A binder for this site on an ATP-grasp domain-containing protein from Staphylococcus had to satisfy two kinds of chemistry at once: the backbone hydrogen-bonding groups along a β-strand, and a broad nonpolar surface interspersed with acidic side chains. All structures and binding effects described here came from computation, with no experimental measurement behind them.

Target sequence: MTEYLLLLGADQFLREHAYAGGKAIGDFQIWTAIQNAKYKYNAYFDFCIDANPLSYEEIKKEIAYYQIQGYEPKSIVPLNDWTLEVANQLNRDYGLPYLEPKVIKACRNKHIMKSLFEKANIPTAKSIQFNDATELKECIKEFTFPVIIKPMDFGGSDGVYLANNEKECMDAYRKSKQIMETYADTFHVSKNKFLIEIFIDSDDEVSVEVLCGHHFYEVITVTE

Starting 63-residue minibinder: MRFDDDDGDFFFLFLRVTVRSASRDRKEKVRIALRTIAAVAELIEGSKGAPFASFSFRVDIES

Predicted starting complex, target first:
């Protein structure tokens, strides 16, 4: 029996780090899933499943297929926001460690996370949830421009628009909503929840990366 | 997933927090990032048998 870690949703750089880490923690093969991988190079993994890493059903079929051949998953590792729910459900299905579904939903919800940050006395920019154009028109009264309009649950910069006046807010909402109508089901996020936020006009930022264990934290990098 | 770091219970989480503000006080941004990481880690630590996972958060500060 051969055990493997299945890395879902990593870009090339993150795969390199995850591969080295996976090899350091045990005698595991490091697998990934890339749809249509015929022309893909095999750097930073031992095996690549040809399947959509966003598809619970496709990944489950592949895991079952390789189990028959003597390969067992030790953990399904989500390396981006999009694969969190797929990986978590698969871990749960195979009796592997998983996060409670409500914890994952909270971590992907900007409004819930903002409430957590406020309770922890973490300063955050003003942000209000709205669900439709009528609510947005009322929310606009609470802000000075420019503002950011974005989906509640979607990651990255997709559906995120700067608005300098009310007309641009309404246009930003329509564009953001169209993106969510197209992609929300694929990424398992809400179609109808949005945020309006104060725009912080600064590129002065710091990123801190931390490895967390049970009652311990180790800073890995600090970048600007 | 089984690791030697804790007495039988394994919890392994990679957190990235990005803090943005108009202020140029780098030390304060790092402090805020670490407090944010602690708050997120407490939320997640309440789950039994937490897997290896990666999360990223963005904190925008008015001042």

The binder's first strand paired with the target from Asp204 to Cys212, while its helix and second strand covered the nonpolar surface nearby. Each mutant was compared with the parent, the best design up to that point. Mutations always refer to the binder, and residues with three-letter names belong to the target unless assigned to the binder.

The first mutant combined R16Q, V19Y, R26I and K48V. Binder Arg16 had formed a salt bridge with Glu209, position 19 had paired with the Val206 backbone, and the other two sites made only glancing contact. The set was predicted to diminish binding sharply, and no reliable complex emerged. Glutamine cannot replace arginine's charge, which may have contributed.

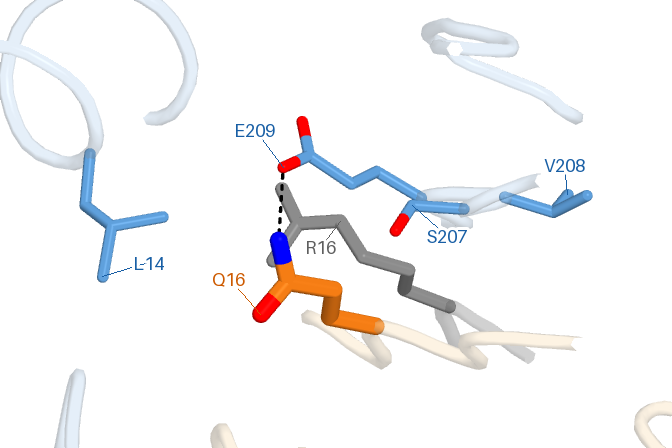
R16Q beside Val208 and Glu209, with the old side chain gray, the new one orange and target residues blue. In every panel, a dashed line is a polar contact in that particular model; the discussion ignores those that don't recur across predictions.

A33S, F52Y, F55W and V59R altered nonpolar residues that lay, respectively, against Val208, Val77, the Leu84/Leu99/Cys107 pocket and Phe117. Predicted binding diminished, and the binder's placement became uncertain. Adding polarity or bulk to these greasy contacts was a plausible cause.

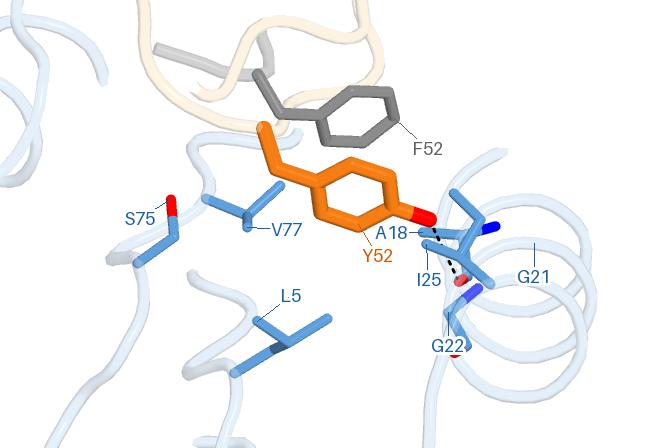
F52Y among Leu5, Ile25, Ser75 and Val77.

F12R, I44Y, P51D and D60G replaced residues touching, in order, Leu211, Cys107, the Pro97–Leu99 loop and Ile200. Together they were predicted to diminish binding. The tyrosine reached Leu99 and Val103, the aspartate hydrogen-bonded to Ser75, and the glycine kept a backbone bond to Ala125. The contacts with Leu211 and Ile200 vanished, however, perhaps outweighing those gains.

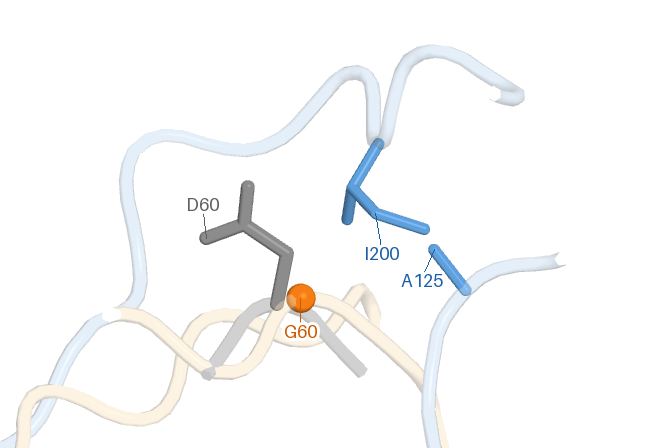
D60G near Ala125 and Ile200.

In the mutant T18K, R35L, S47E, A50E, the original residues had hydrogen-bonded to Ser207, hydrogen-bonded to the Asn121 backbone, touched Leu99 and grazed Pro97, respectively. Binding was predicted to diminish. The lysine and leucine made contacts without those hydrogen bonds, and the glutamate at 47 met Val103. Lost polar bonds, or added negative charge near Glu100, could have been responsible.

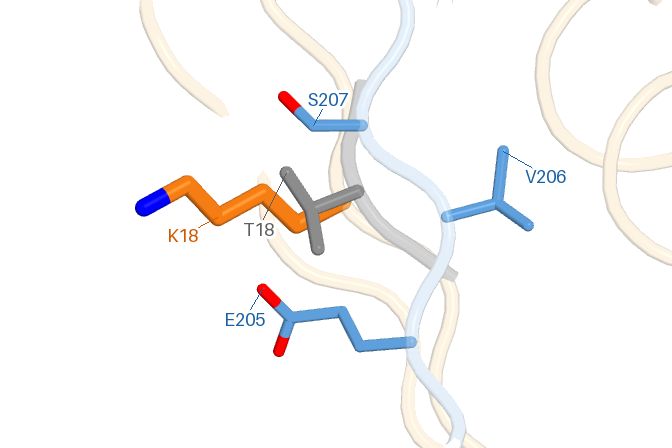
T18K alongside Glu205, Val206 and Ser207.

L15A, T18N, K29A and A39L changed a contact with Cys212, the hydrogen bond to Ser207, a salt bridge with Asp204 and a contact with Leu116. The prediction was for greatly diminished binding, with no dependable bound arrangement. The alanines probably removed support from both ends of the paired strand.

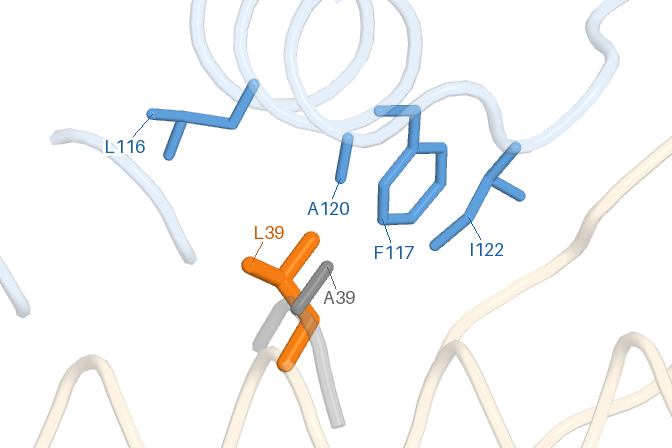
A39L near Leu116, Phe117 and Ala120.

V19L, E45R, P51G and S54F came next. Position 19 had paired with Val206, binder Glu45 had hydrogen-bonded to His215, binder Pro51 had rested on Pro97–Leu99, and binder Ser54 had scarcely reached Pro78, Leu79 and Leu84. This combination was predicted to boost binding and became the parent. The new phenylalanine lay against Leu14 and Leu79 and gained a backbone hydrogen bond to Pro78. The leucine preserved strand pairing, while the arginine and glycine made only faint contact. Filling the nonpolar space at 54 was the likeliest benefit, although it was not tested alone.

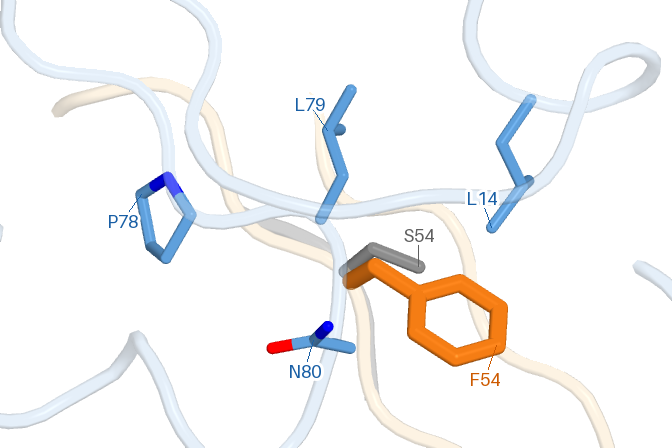
S54F beside Leu14, Pro78 and Leu79.

R2K, R16M, A39N and E62R involved a residue with no steady contact, the Glu209 salt bridge, the Leu116 contact and a glutamate lying on Ala125 and Ile198. They were predicted to diminish binding severely, and the complex could not be modelled with confidence. As with R16Q, leaving Glu209 without its positive partner was one possible reason.

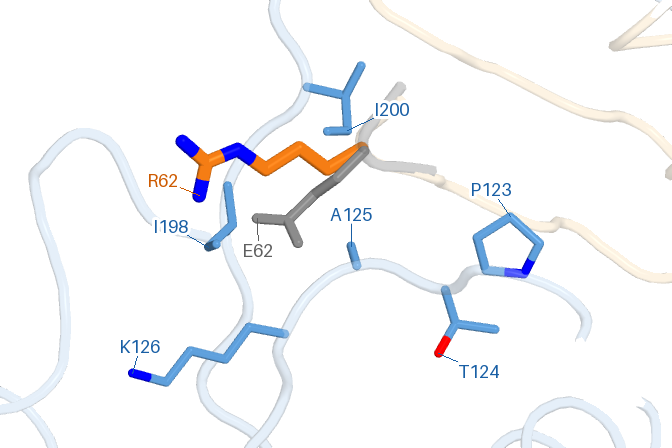
E62R near Pro123, Ala125 and Ile198.

D4V, L13V, R26K and R35F changed, in turn, a residue without a steady partner, one paired with Cys212, one salt-bridged to Glu224 and one hydrogen-bonded to the Ala120 and Asn121 backbone. Predicted binding was strongly diminished. The pairing and salt bridge survived, but phenylalanine could not supply the hydrogen bonds and only brushed Ile122. That loss seemed too modest to explain the whole effect.

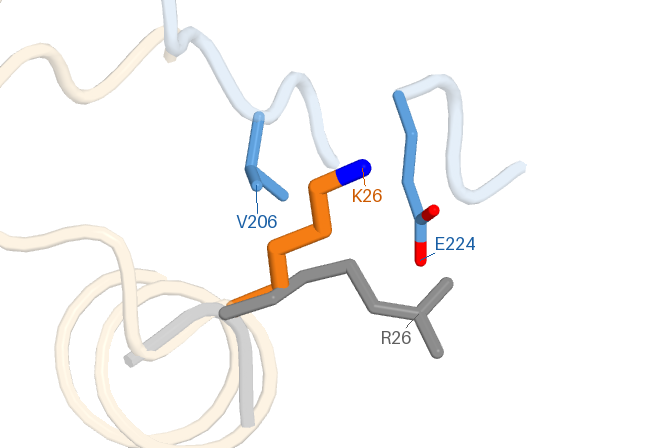
R26K with Val206 and Glu224.

L19M, R26N, I32L and S47V acted on residues that had paired with Val206, bridged to Glu224, touched Ile122 and Pro123, and touched Glu100 and Val103. Predicted binding was essentially unchanged, and the parent was retained. Methionine and leucine preserved the old interactions. The Glu224 bridge gave way to a Val206 contact and position 47 disengaged, suggesting that neither original interaction was essential.

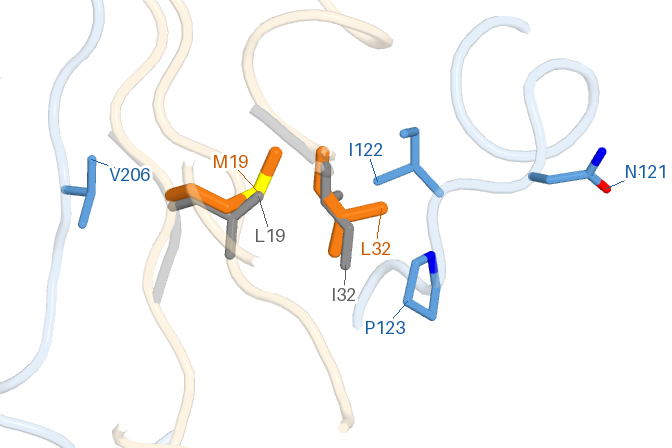
L19M and I32L with Ile122, Pro123 and Val206.

V40I, S47E, G49A and S56P replaced residues in contact with Phe117, with Glu100 and Val103, and, marginally, with Tyr98 and Asp81. The mutant was predicted to diminish binding. The isoleucine added Met113, but the glutamate kept only Val103, and binder Phe57 lost Phe117. Repulsion from Glu100, or a proline distorting the second strand, might account for this.

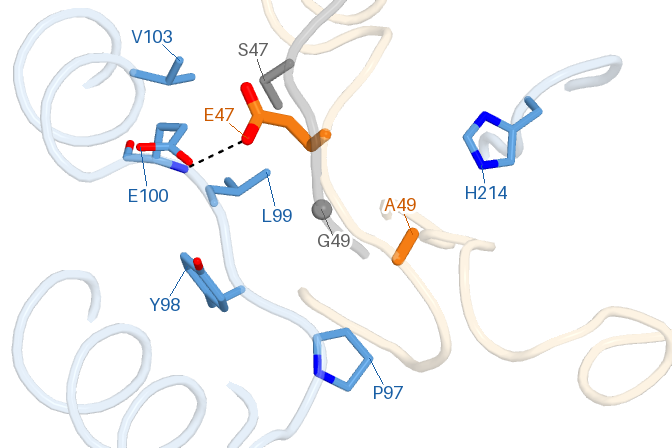
S47E and G49A near Tyr98, Glu100, Val103 and His214.

Among R2Q, A39L, A50R and D60E, position 2 had no steady contact, 39 touched Leu116, 50 shared a backbone bond with Tyr98, and 60 bonded to Ala125 and touched Ile200, close to Glu197. A large drop in binding was predicted. Both backbone bonds persisted and the leucine added Phe117 and Ala120, but the glutamate lost Ile200, and binder Ile32 and Arg35 left Ile122. The larger residue at 39 may have displaced the helix.

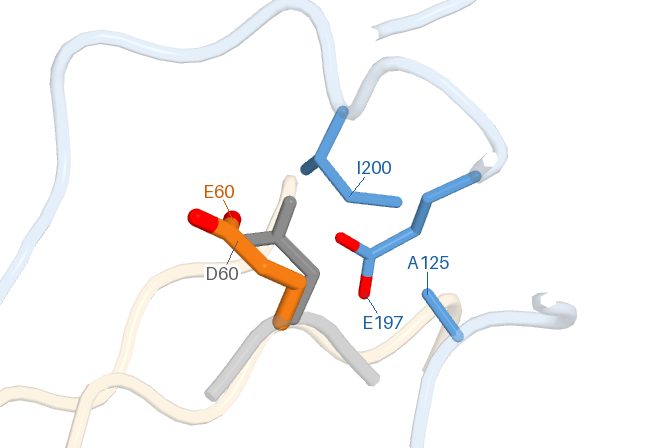
D60E with Ala125, Glu197 and Ile200.

F12Y, S23V, F54W and F55M changed a serine skimming Asp204 and the phenylalanines on Leu211 (position 12), Leu14 and Leu79 (54), and the Leu84 pocket (55). These mutations were predicted to diminish binding. The tyrosine lost Gly213, the tryptophan reached Asn80 but gave up the Pro78 backbone bond, and the methionine lost Leu99 and Ile104. Phenylalanine apparently fitted the second-strand sites better than a larger ring or a flexible chain.

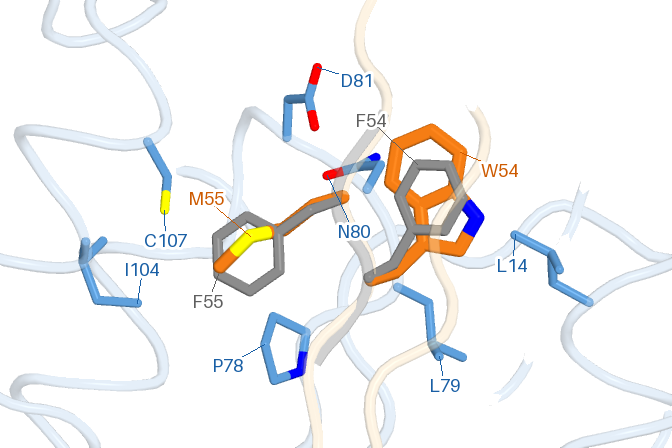
F54W and F55M with Leu14, Pro78, Leu79, Ile104 and Cys107.

L19V, A38L, F52G and E62D followed. Position 19 had paired with Val206, binder Ala38 had just reached Tyr217, binder Phe52 had covered Ile25 and Val77, and binder Glu62 had engaged Pro123, Ala125 and Ile198. The set was predicted to boost binding and was carried forward as the parent. The valine kept its pairing, the leucine settled against Tyr217, and the aspartate retained only Ala125. The glycine made little contact, but binder Phe10 gained Leu5 and Ser75, and binder Phe12 gained Ala18. Removing one ring may have made room for these others.

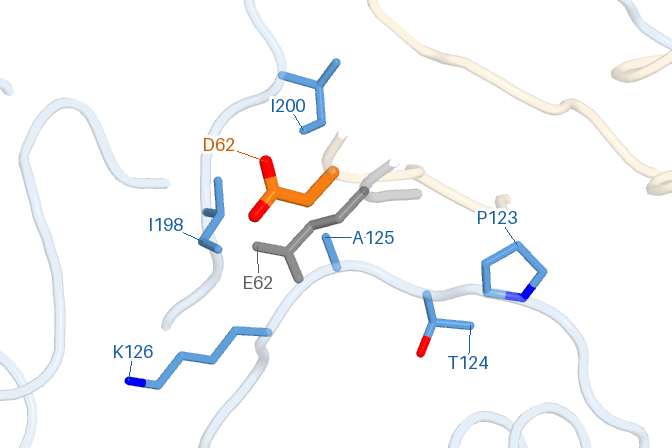
E62D beside Pro123, Ala125 and Ile198.

D7N, V40T, K48M and F55V altered a His214 contact, a light touch on Met113, Leu116 and Phe117, a backbone bond to Glu100, and the ring in the Leu84 pocket. Binding was predicted to diminish greatly. The asparagine disengaged, the methionine traded the Glu100 bond for Leu99, and the valine reached only Cys107, probably leaving the pocket underfilled.

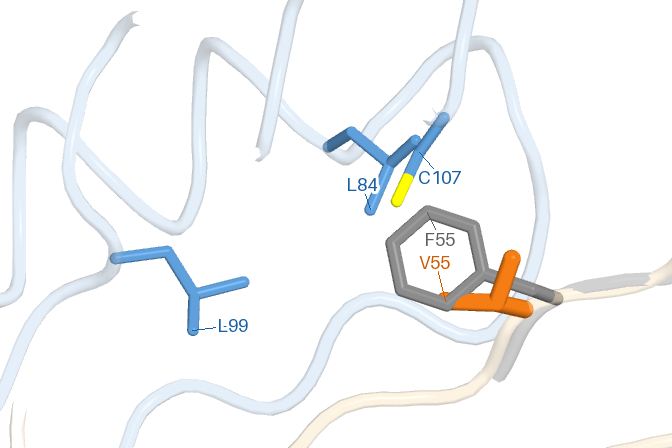
F55V with Leu84, Leu99 and Cys107.

F11Y, R20E, S47D and V59M replaced residues that had lain along Cys212–His214, bridged to Glu205, touched Glu100 and Val103, and touched Phe117. Here the calculations predicted much diminished binding. The methionine kept Phe117, but the tyrosine shifted to Pro97, the aspartate lost contact, and the glutamate sat close to Glu205. Repulsion between like charges was a likely contributor.

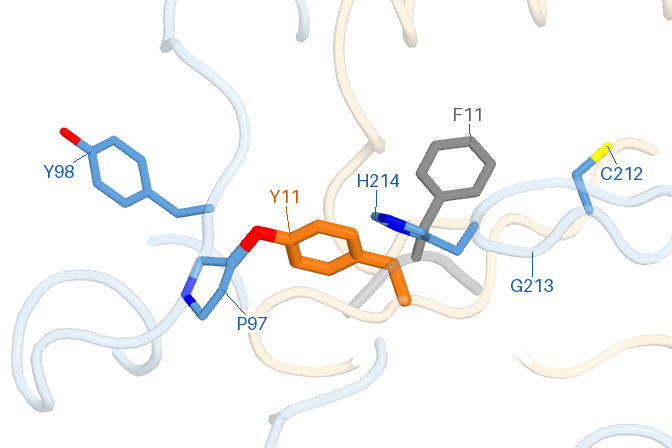
F11Y near Pro97, Cys212, Gly213 and His214.

In F10Q, T18W, I37V and K48Q, the old residues had covered Leu5, Ile25, Ser75 and Pro97 (position 10), hydrogen-bonded to Ser207 (18), touched Val208 and Val210 (37), and bonded to Glu100 (48). This mutant was predicted to diminish binding substantially. The glutamine at 10 found no steady partner, both hydrogen bonds disappeared, and the valine lost Val208. Reduced nonpolar coverage probably contributed.

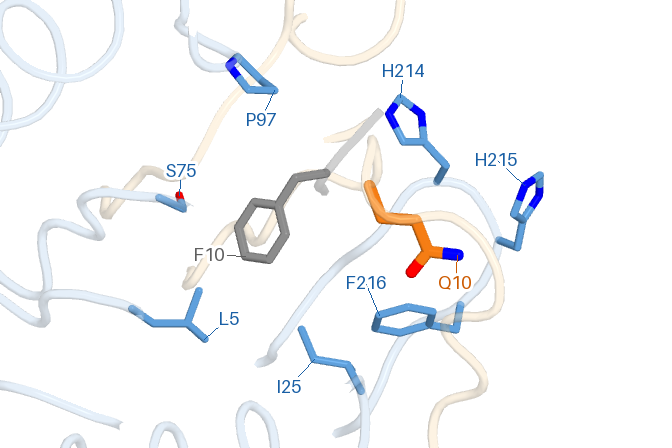
F10Q near Leu5, Ile25, Ser75 and Pro97.

F14L, L38F, R45I and F54L changed a ring spanning Leu14, Glu209–Leu211 and Ile220, a leucine on Tyr217, an arginine hydrogen-bonded to Gly213 and Tyr217, and the ring on Leu14 and Leu79. Predicted binding diminished steeply. The phenylalanine at 38 kept Tyr217, but the isoleucine lost the hydrogen bonds and neither new leucine held firm contact with the target's Leu14. Leucine seemed too small to replace these rings.

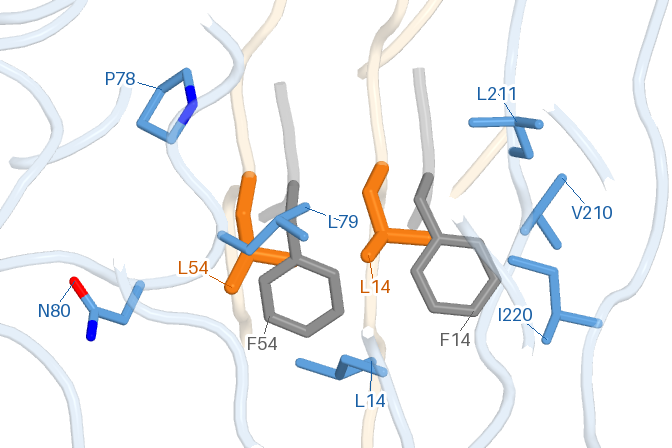
F14L and F54L with the target's Leu14, Leu79, Leu211 and Ile220.

The best design overall was the L19V, A38L, F52G, E62D mutant. It differed from the start by A38L, E45R, P51G, F52G, S54F and E62D, had a confidently modelled interface, and was predicted to boost binding greatly over the starting design.

Final sequence: MRFDDDDGDFFFLFLRVTVRSASRDRKEKVRIALRTILAVAELIRGSKGAGGAFFSFRVDIDS

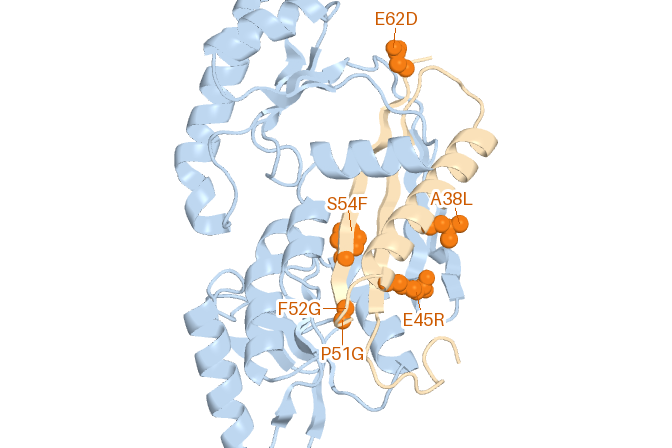
The final complex, with the target pale blue, the binder pale orange and side chains that differ from the start as orange spheres.

Because mutations always came in groups, preferences at single positions remained inferences. The predictions favored a binder strand, residues 13 to 21, paired with the target from Cys212 back to Asp204, with arginines at 16 and 20 facing Glu209 and Glu205, threonine at 18 bonding to Ser207, and valine, leucine or methionine at 19. They favored phenylalanines at 10, 11, 12, 14, 54 and 55 to cover the nonpolar surface, notably around Leu14, Leu79, Leu84 and Leu211, with glycines accommodated at 51 and 52. On the helix, they favored leucine at 38 and arginine at 45 against Tyr217, arginine at 35 near Asn121, and small residues at 39 and 40. They disfavored acidic residues near Glu100 or Glu205, loss of the positive charge at 16, and smaller, larger or more polar replacements for those phenylalanines.